# Designing a minibinder against bacterial HU

The target is a bacterial DNA-binding protein of the HU family. The site runs along a helix and onto the loops and strand that follow, mixing hydrophobic side chains with charged ones. A 67-residue minibinder lies against it with two helices.

Target sequence: MGFCGLEKRSQAKELCEDLNALISECLKKGYRIPLMGLGKMYVRKSKARMGRNPATGEPIHIPAKKRIKFTASKALKEAVL

Starting binder: SEMRRRRDLRTARRLKRKARRIRRRAIRLYRLYAHSGDVGGYMTPAMVRDQAQLIINVNNDIIRMLN

The predicted pose of the binder on its target:
Amino acid sequence: MGFCGLEKRSQAKELCEDLNALISECLKKGYRIPLMGLGKMYVRKSKARMGRNPATGEPIHIPAKKRIKFTASKALKEAVL
Amino acid sequence: SEMRRRRDLRTARRLKRKARRIRRRAIRLYRLYAHSGDVGGYMTPAMVRDQAQLIINVNNDIIRMLN
């Protein structure tokens, strides 16, 4: 059964890899990914804006930026914090 | 626009098909190990069954999100 166990572990690993790729693609397309009641994963964009150079006071351009975010559910926060 | 809306719908349908395919493969693994108690290598049949169930649950949530 060890030989069969190795084959089935490889199938389970392959499924996890495919799921990871699907989640990545969904995030890239702007979807919010639910994680079985633990919370949601998503991409957040900060807007481009004008700031100031603190040394000179001159205006500077601050470009838009993307981050991957996770927001825990209320249930998870209550259970852990 | 109508063309952007059509592309968004096609994207969602494509992603749902991928999620359904992954779920189908996981259901197959779950069924293979539903009643197994054999001791194997580093991953027991029960561990494979439980992992398959987790994958099924996550894909169900993704499909629901894409509706």
């Amino acid at each position: 059964m060890g030989f069969c166990g190795l084959e089935k572990r490889s199938q389970a690993k392959e499924l996890c890899e495919d799921l990871n790729a699907l989640i990545s693609e969904c995030l890239k397309k702007g979807y919010r990914i639910p994680l079985m009641g633990l919370g949601k994963m998503y991409v957040r964009k900060s807007k481009a804006r004008m700031g100031r150079n603190p040394a000179t006071g001159e205006p500077i351009h601050i470009p838009a930026k993307k981050r991957i975010k996770f927001t825990a559910s209320k249930a998870l926060k209550e259970a852990v914090l | 626009s109508e063309m952007r809306r059509r592309r968004d719908l096609r994207t969602a349908r494509r992603l749902k098909r991928k999620a359904r395919r992954i779920r189908r493969r996981a259901i197959r693994l779950y069924r293979l190990y539903a009643h197994s108690g054999d001791v194997g290598g580093y991953m027991t049949p029960a561990m494979v069954r439980d992992q398959a169930q987790l994958i099924i649950n996550v894909n169900n949530d993704i499909i629901r999100m894409l509706n």

Every structure and binding effect here is computed, and none is measured. Each mutant is compared with the parent sequence, the best design up to that point, and substitutions always refer to the binder.

## Around the target's Tyr31

For binding to the target, is the Ala19Leu, Leu66Val mutant an upgrade or a downgrade? A large predicted downgrade. In the parent, Ala19 grazes the target's Leu22, and Leu66 rests on its Tyr31. The mutant has no reliable pose, so crowding at 19 and shorter reach at 66 are only possible explanations.

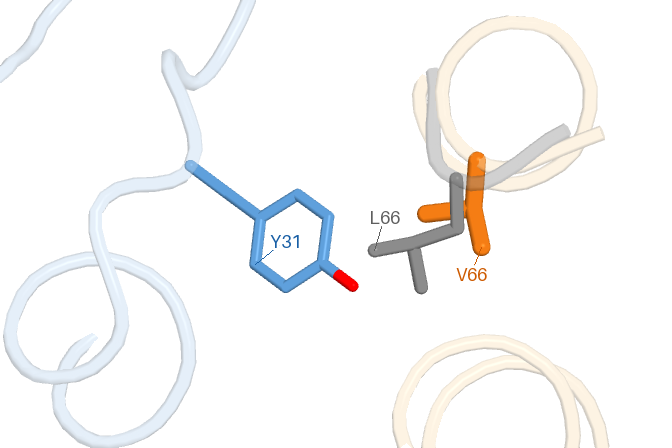
Leu66Val beside the target's Tyr31, with the old side chain in gray, the new one in orange and target residues in blue. The close-ups each come from a single predicted structure, whose polar contacts are dashed; the discussion ignores those that don't recur across predictions.

Is the effect of Leu15Phe with Asp38Glu on affinity positive, negative, or null? Negative, by prediction. The binder's Leu15 nestles among the target's Leu22, Glu25, Cys26 and Tyr31. Phenylalanine keeps these neighbors and adds Lys29, while neither acid at 38 holds a contact. The rigid ring may fit less well, though it is not tested alone.

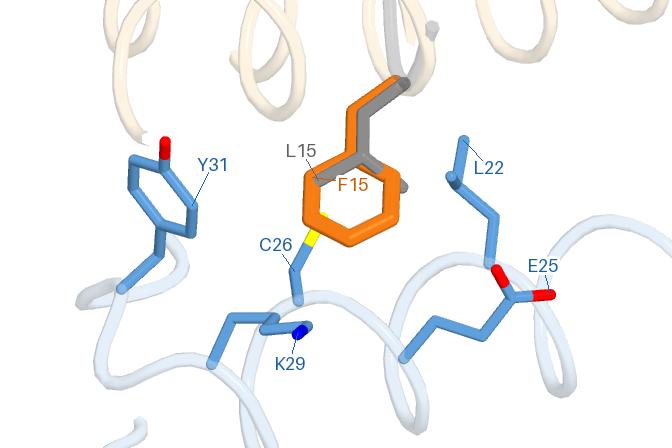
Leu15Phe among the target's Leu22, Glu25, Cys26, Lys29 and Tyr31.

If Leu66Ile went in alone, would the complex be more or less stable? Less stable in the model. Leucine lies against the target's Tyr31, but the isoleucine mutant cannot be placed with confidence. The two are the same size, so shape may matter: isoleucine, like valine, branches next to the backbone.

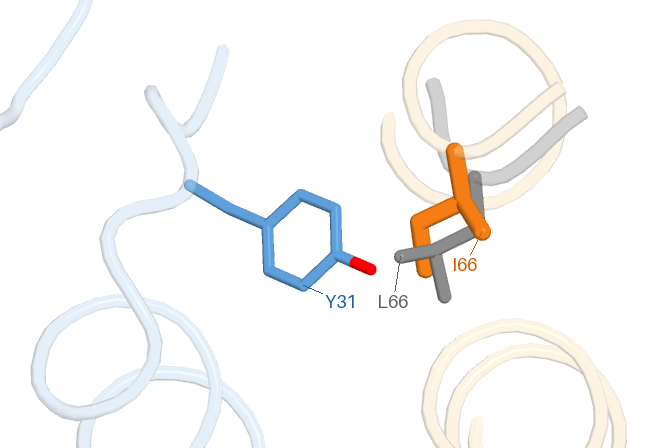
Leu66Ile beside the target's Tyr31.

Do Ala12Gln, Val39Ala and Met65Phe make an upgrade or a downgrade? A steep computed downgrade. The binder's Ala12 originally brushes the target's Tyr31, Met65 covers Tyr31 and Pro34, and Val39 has no lasting contact. Added bulk near the tyrosine could be the trouble, but no dependable pose emerges to confirm it.

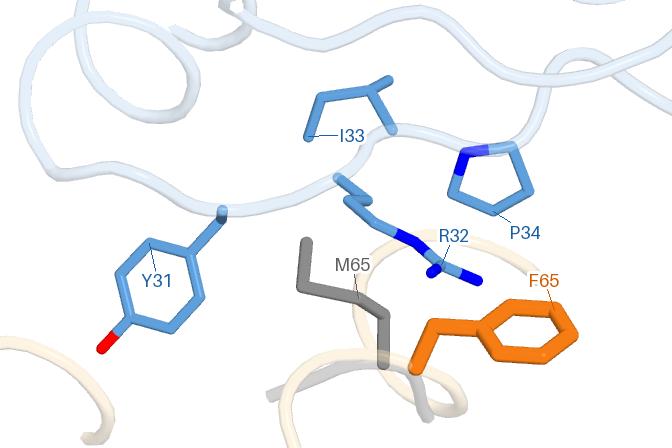
Met65Phe near the target's Tyr31, Arg32, Ile33 and Pro34.

## The central helix contacts and the binder's second helix

What effect does Arg25Glu with Leu66Ile have on affinity? A negative one is predicted. Glutamate still touches the target's Leu15 but loses arginine's salt bridge to Asp18, which the binder's Arg21 takes up instead. Ile66 here reaches the target's Tyr31. An acid facing an acid seems unfavorable, yet Leu66Ile is a setback alone, so the charge reversal cannot be singled out.

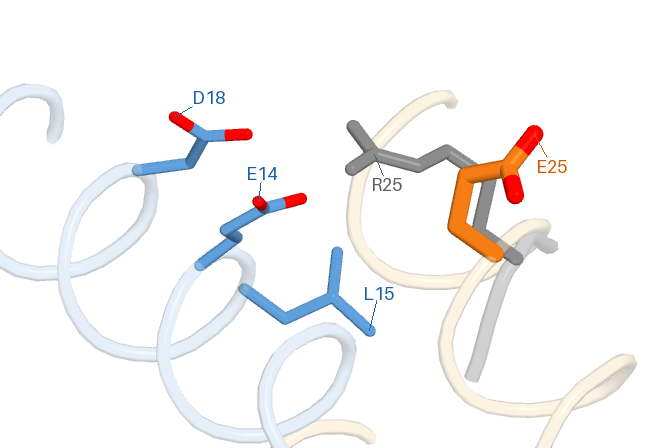
Arg25Glu near the target's Glu14, Leu15 and Asp18.

Would Asn57Met make the complex more or less stable? About equally stable, as modelled. Both side chains lean on the target's Met36. Elsewhere, the binder's Ile55 gains the target's Cys16 while its Leu15 loses the target's Leu22. The extra hydrophobicity brings no evident benefit, and the parent stays.

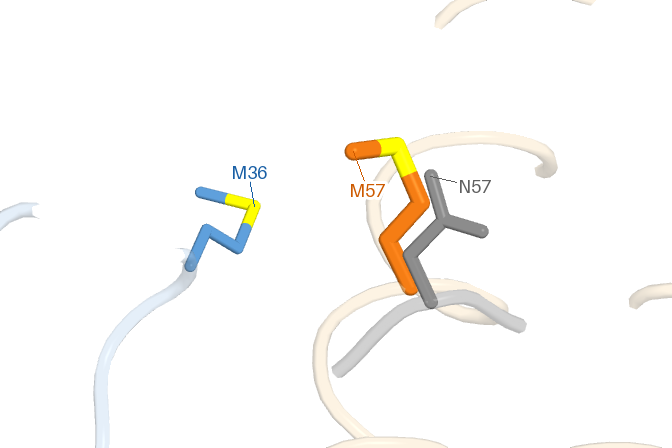
Asn57Met beside the target's Met36.

Is Pro45Val an upgrade or a downgrade? A predicted upgrade, and it becomes the parent sequence. Neither residue steadily touches the target, and the binder's Asn57 loses its contact with Met36, so contacts do not explain the gain. Proline lacks a backbone hydrogen-bond donor, and replacing it may let the second helix settle differently.

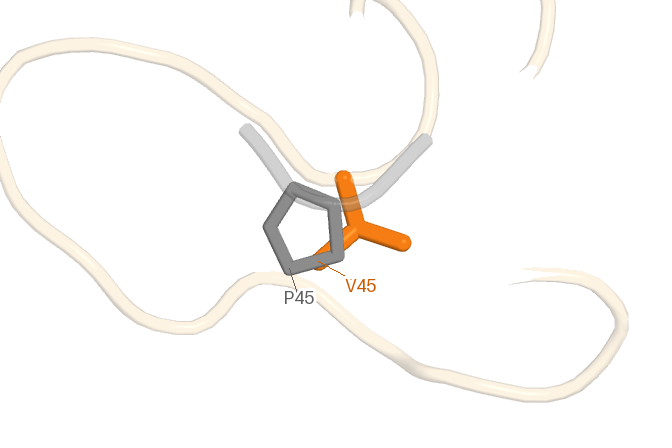
Pro45Val, with no target residue close enough to be drawn.

Is the combined effect of Arg25Leu, Tyr33Asp and Gln51Pro positive, negative, or null? Negative for computed affinity. Leu25 keeps contact with the target's Leu15 but cannot pair with Asp18. Asp33 replaces tyrosine's packing against the target's Lys8 with a salt bridge. Position 51 goes from skimming the target's Ala12 to skimming Cys16, and proline there may distort the helix. Any of the three could contribute.

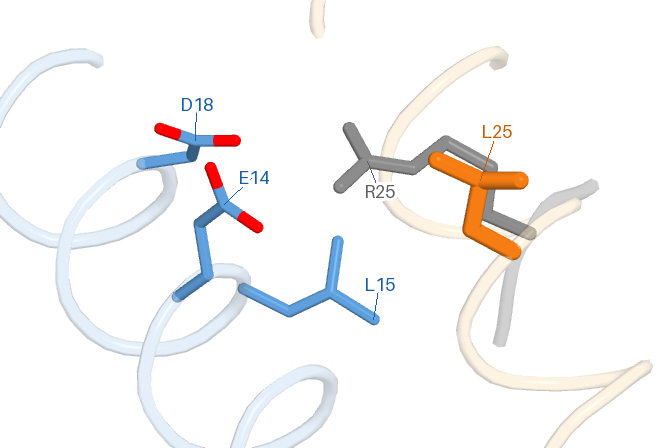
Arg25Leu near the target's Glu14, Leu15 and Asp18.

## Along the binder's first helix

With Lys18Arg and Leu29Ala, would the complex be more or less stable? Less stable, the prediction says. Arginine preserves both of lysine's contacts, packing on the target's Leu22 and pairing with Glu25. Alanine gives up leucine's hold on the target's Ala12 and only just reaches its Leu15. That lost packing is the likelier cause, even though the binder's Val48 now meets the target's Ala12.

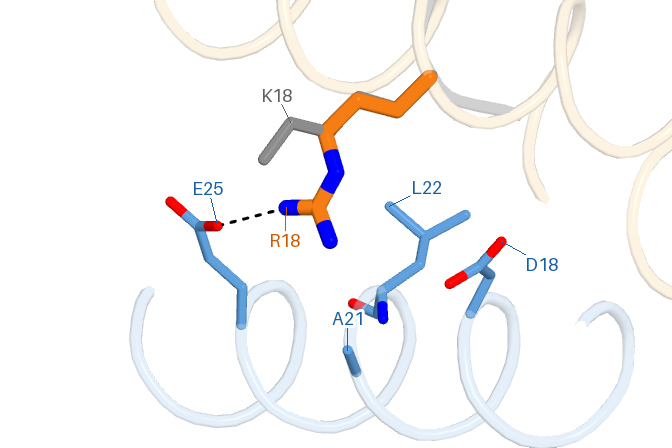
Lys18Arg near the target's Asp18, Ala21, Leu22 and Glu25.

Is the Leu15Gly, Ile22Thr, Ala26Gly mutant an upgrade or a downgrade? A severe downgrade in the model, with no trustworthy pose. In the parent, the binder's Leu15 meets the target's Glu25, Cys26 and Tyr31, Ile22 meets Asp18 and Leu22, and Ala26 lightly touches the target's Leu15. All three substitutions remove hydrophobic surface, and two glycines probably loosen the helix too.

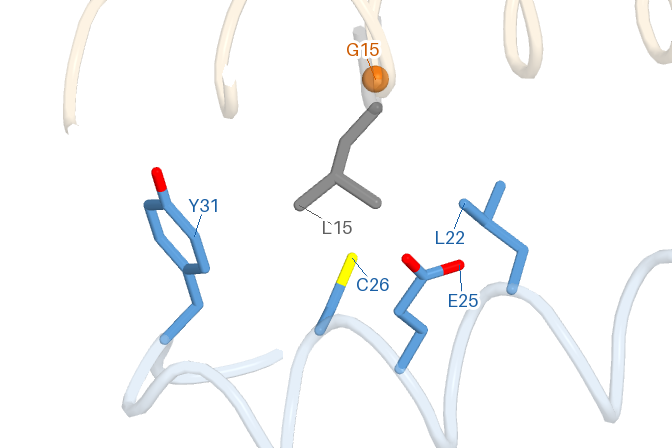
Leu15Gly, with the mutant laid onto the parent's pose, near the target's Leu22, Glu25, Cys26 and Tyr31.

What effect do Leu32Glu, Tyr33Val and Leu54Ala have on affinity? A positive one is predicted, and all three are carried forward. Leu32 has no steady partner, whereas glutamate forms a salt bridge with the target's Lys8. Val33 still packs on that lysine, and the binder's Leu29 joins it. Ala54 gives up the target's Met36. Surrounding the lysine's charged tip and hydrocarbon stem plausibly helps, but the credit belongs to the set.

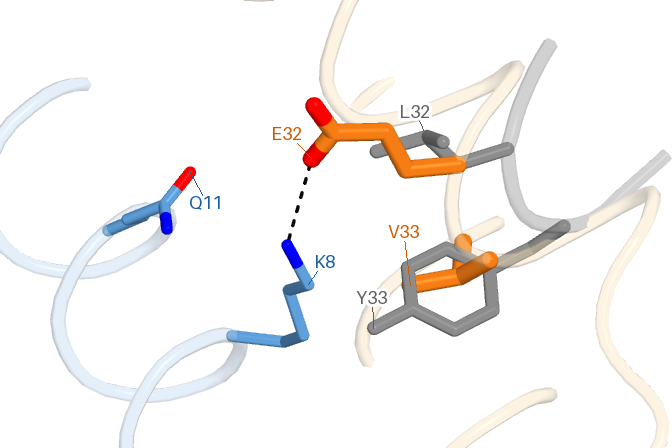
Tyr33Val and Leu32Glu near the target's Lys8 and Gln11.

## The two ends of the binder's second helix

Would Tyr42Phe make the complex more or less stable? About equally stable by prediction, so it is not kept. Tyr42 touches the target's Arg9 in the starting design, but by now neither ring has a steady partner, which may be why the hydroxyl matters little. The binder's Leu15 slips off the target's Leu22 without evident cost.

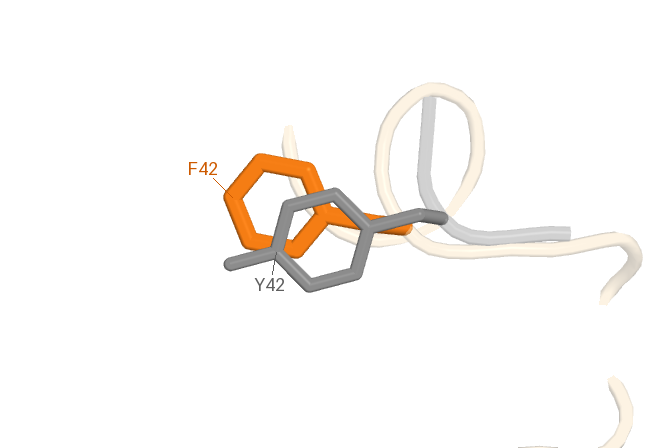
Tyr42Phe, with no target residue close enough to be drawn.

Is Met65Gln an upgrade or a downgrade? Neither; the model makes it a sideways move, and the parent stands. Methionine lies across the target's Tyr31, Ile33 and Pro34. Glutamine packs on Arg32 and Pro34 and hydrogen-bonds to Lys40 and the Arg32 backbone, while the binder's Ile62 loses the target's Leu22. The polar gains seem to offset the hydrophobic losses.

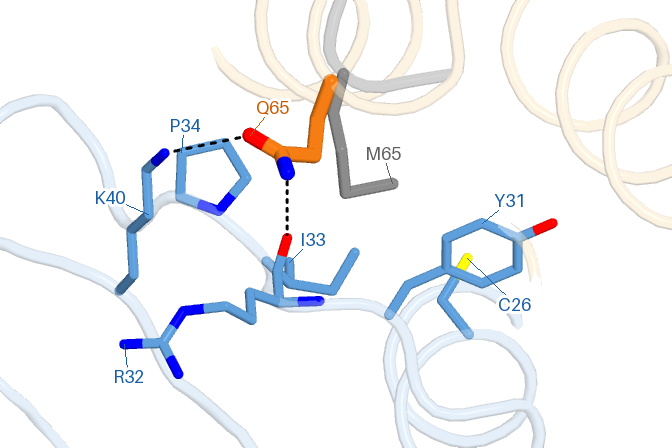
Met65Gln among the target's Cys26, Tyr31, Arg32, Ile33, Pro34 and Lys40.

Is the effect of Val39Ser, Val48Thr and Gln51Met positive, negative, or null? Negative for predicted affinity. Position 39 still touches the target's Cys4, position 48 keeps Lys8 but loses Arg9, and position 51 moves from Cys16 to Ala12. The binder's Leu29 also lets go of the target's Leu15. Putting hydroxyls at two packing positions may be costly, though no substitution is isolated.

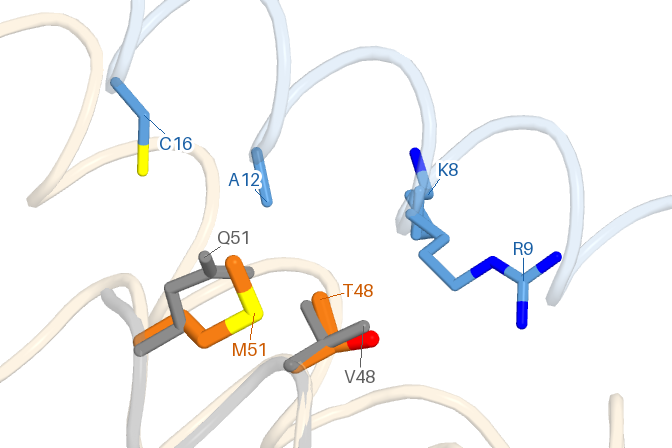
Val48Thr and Gln51Met near the target's Lys8, Arg9, Ala12 and Cys16.

## Facing the target's Lys8

If Gly41Leu and Asn67Gln went in, would the complex be more or less stable? More stable, as computed, giving a new parent sequence. Gly41 holds no contact, but leucine packs against the target's Lys8 and Arg9. Position 67 has no steady partner either way, which points to the leucine without proving it. The pose also shifts: the binder's Asp38 pairs with Arg9, Glu32 adds packing on Lys8, Val48 moves from Lys8 to Cys16, and Thr44 leaves Gly5 and Arg9.

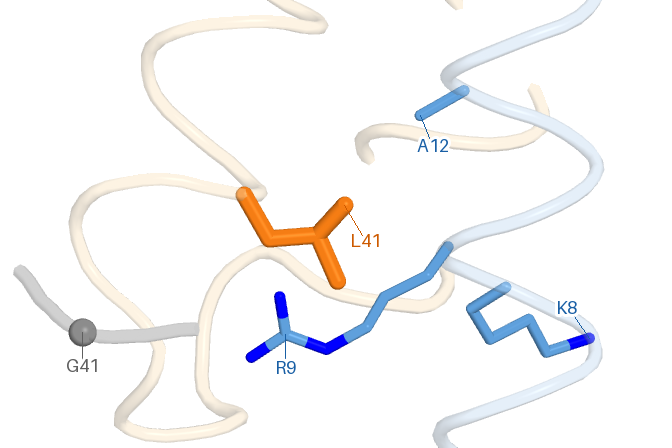
Gly41Leu near the target's Lys8, Arg9 and Ala12, with the old binder laid onto the new pose.

Is the Ala26Leu, Leu29Phe mutant an upgrade or a downgrade? A predicted downgrade. Leu26 presses on the target's Leu15, which alanine hardly reaches, and Phe29 retains leucine's contacts with the target's Lys8, Gln11, Ala12 and Leu15. However, the binder's Glu32 and Val33 lose their packing on Lys8, and its Leu15 loses the target's Leu22. The added bulk may prop the helix away.

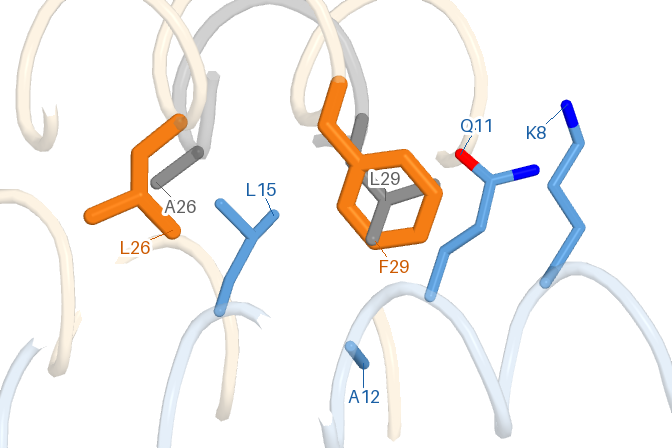
Leu29Phe and Ala26Leu near the target's Lys8, Gln11, Ala12 and Leu15.

## What the target wants from a binder

The best design carries Leu32Glu, Tyr33Val, Gly41Leu, Pro45Val, Leu54Ala and Asn67Gln. It is predicted to bind far better than the start, with a confidently modelled interface.

Final binder: SEMRRRRDLRTARRLKRKARRIRRRAIRLYREVAHSGDVGLYMTVAMVRDQAQAIINVNNDIIRMLQ

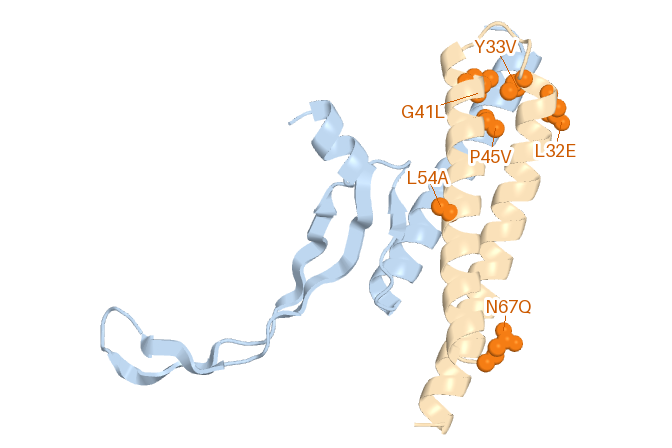
The final complex, with the target in pale blue, the binder in pale orange and side chains that differ from the start as orange spheres.

The predictions favor an aliphatic ridge on the binder's first helix: Leu15 against the target's Cys26 and Tyr31, Ile22 against its Leu22, and Leu29 against its Ala12 and Leu15. Charges complement the target on either side. The binder's Arg14 and Lys18 pair with Glu25, and Arg25 with Asp18. Its Glu32 and Asp38 pair with Lys8 and Arg9, while Val33 and Leu41 supply hydrophobic packing there.

On the second helix, the favored design has valine in place of Pro45. Its Met47, Val48, Ile55, Val58 and Ile62 cover the target's hydrophobic surface from Cys16 to Met36, while Gln51 hydrogen-bonds to the backbone of the target's Pro34 and Met36, and Asn59 to its Tyr31. Positions 42, 57 and 65 each tolerate an alternative, though Met65Phe appears in a much poorer mutant.

The predictions argue against isoleucine at 66, at least in the starting pose. More tentatively, since these changes come in groups, they discourage shrinking the ridge or enlarging it with aromatic rings, removing the positive charge at 25, making 39 and 48 polar, and putting glycine or proline in mid-helix.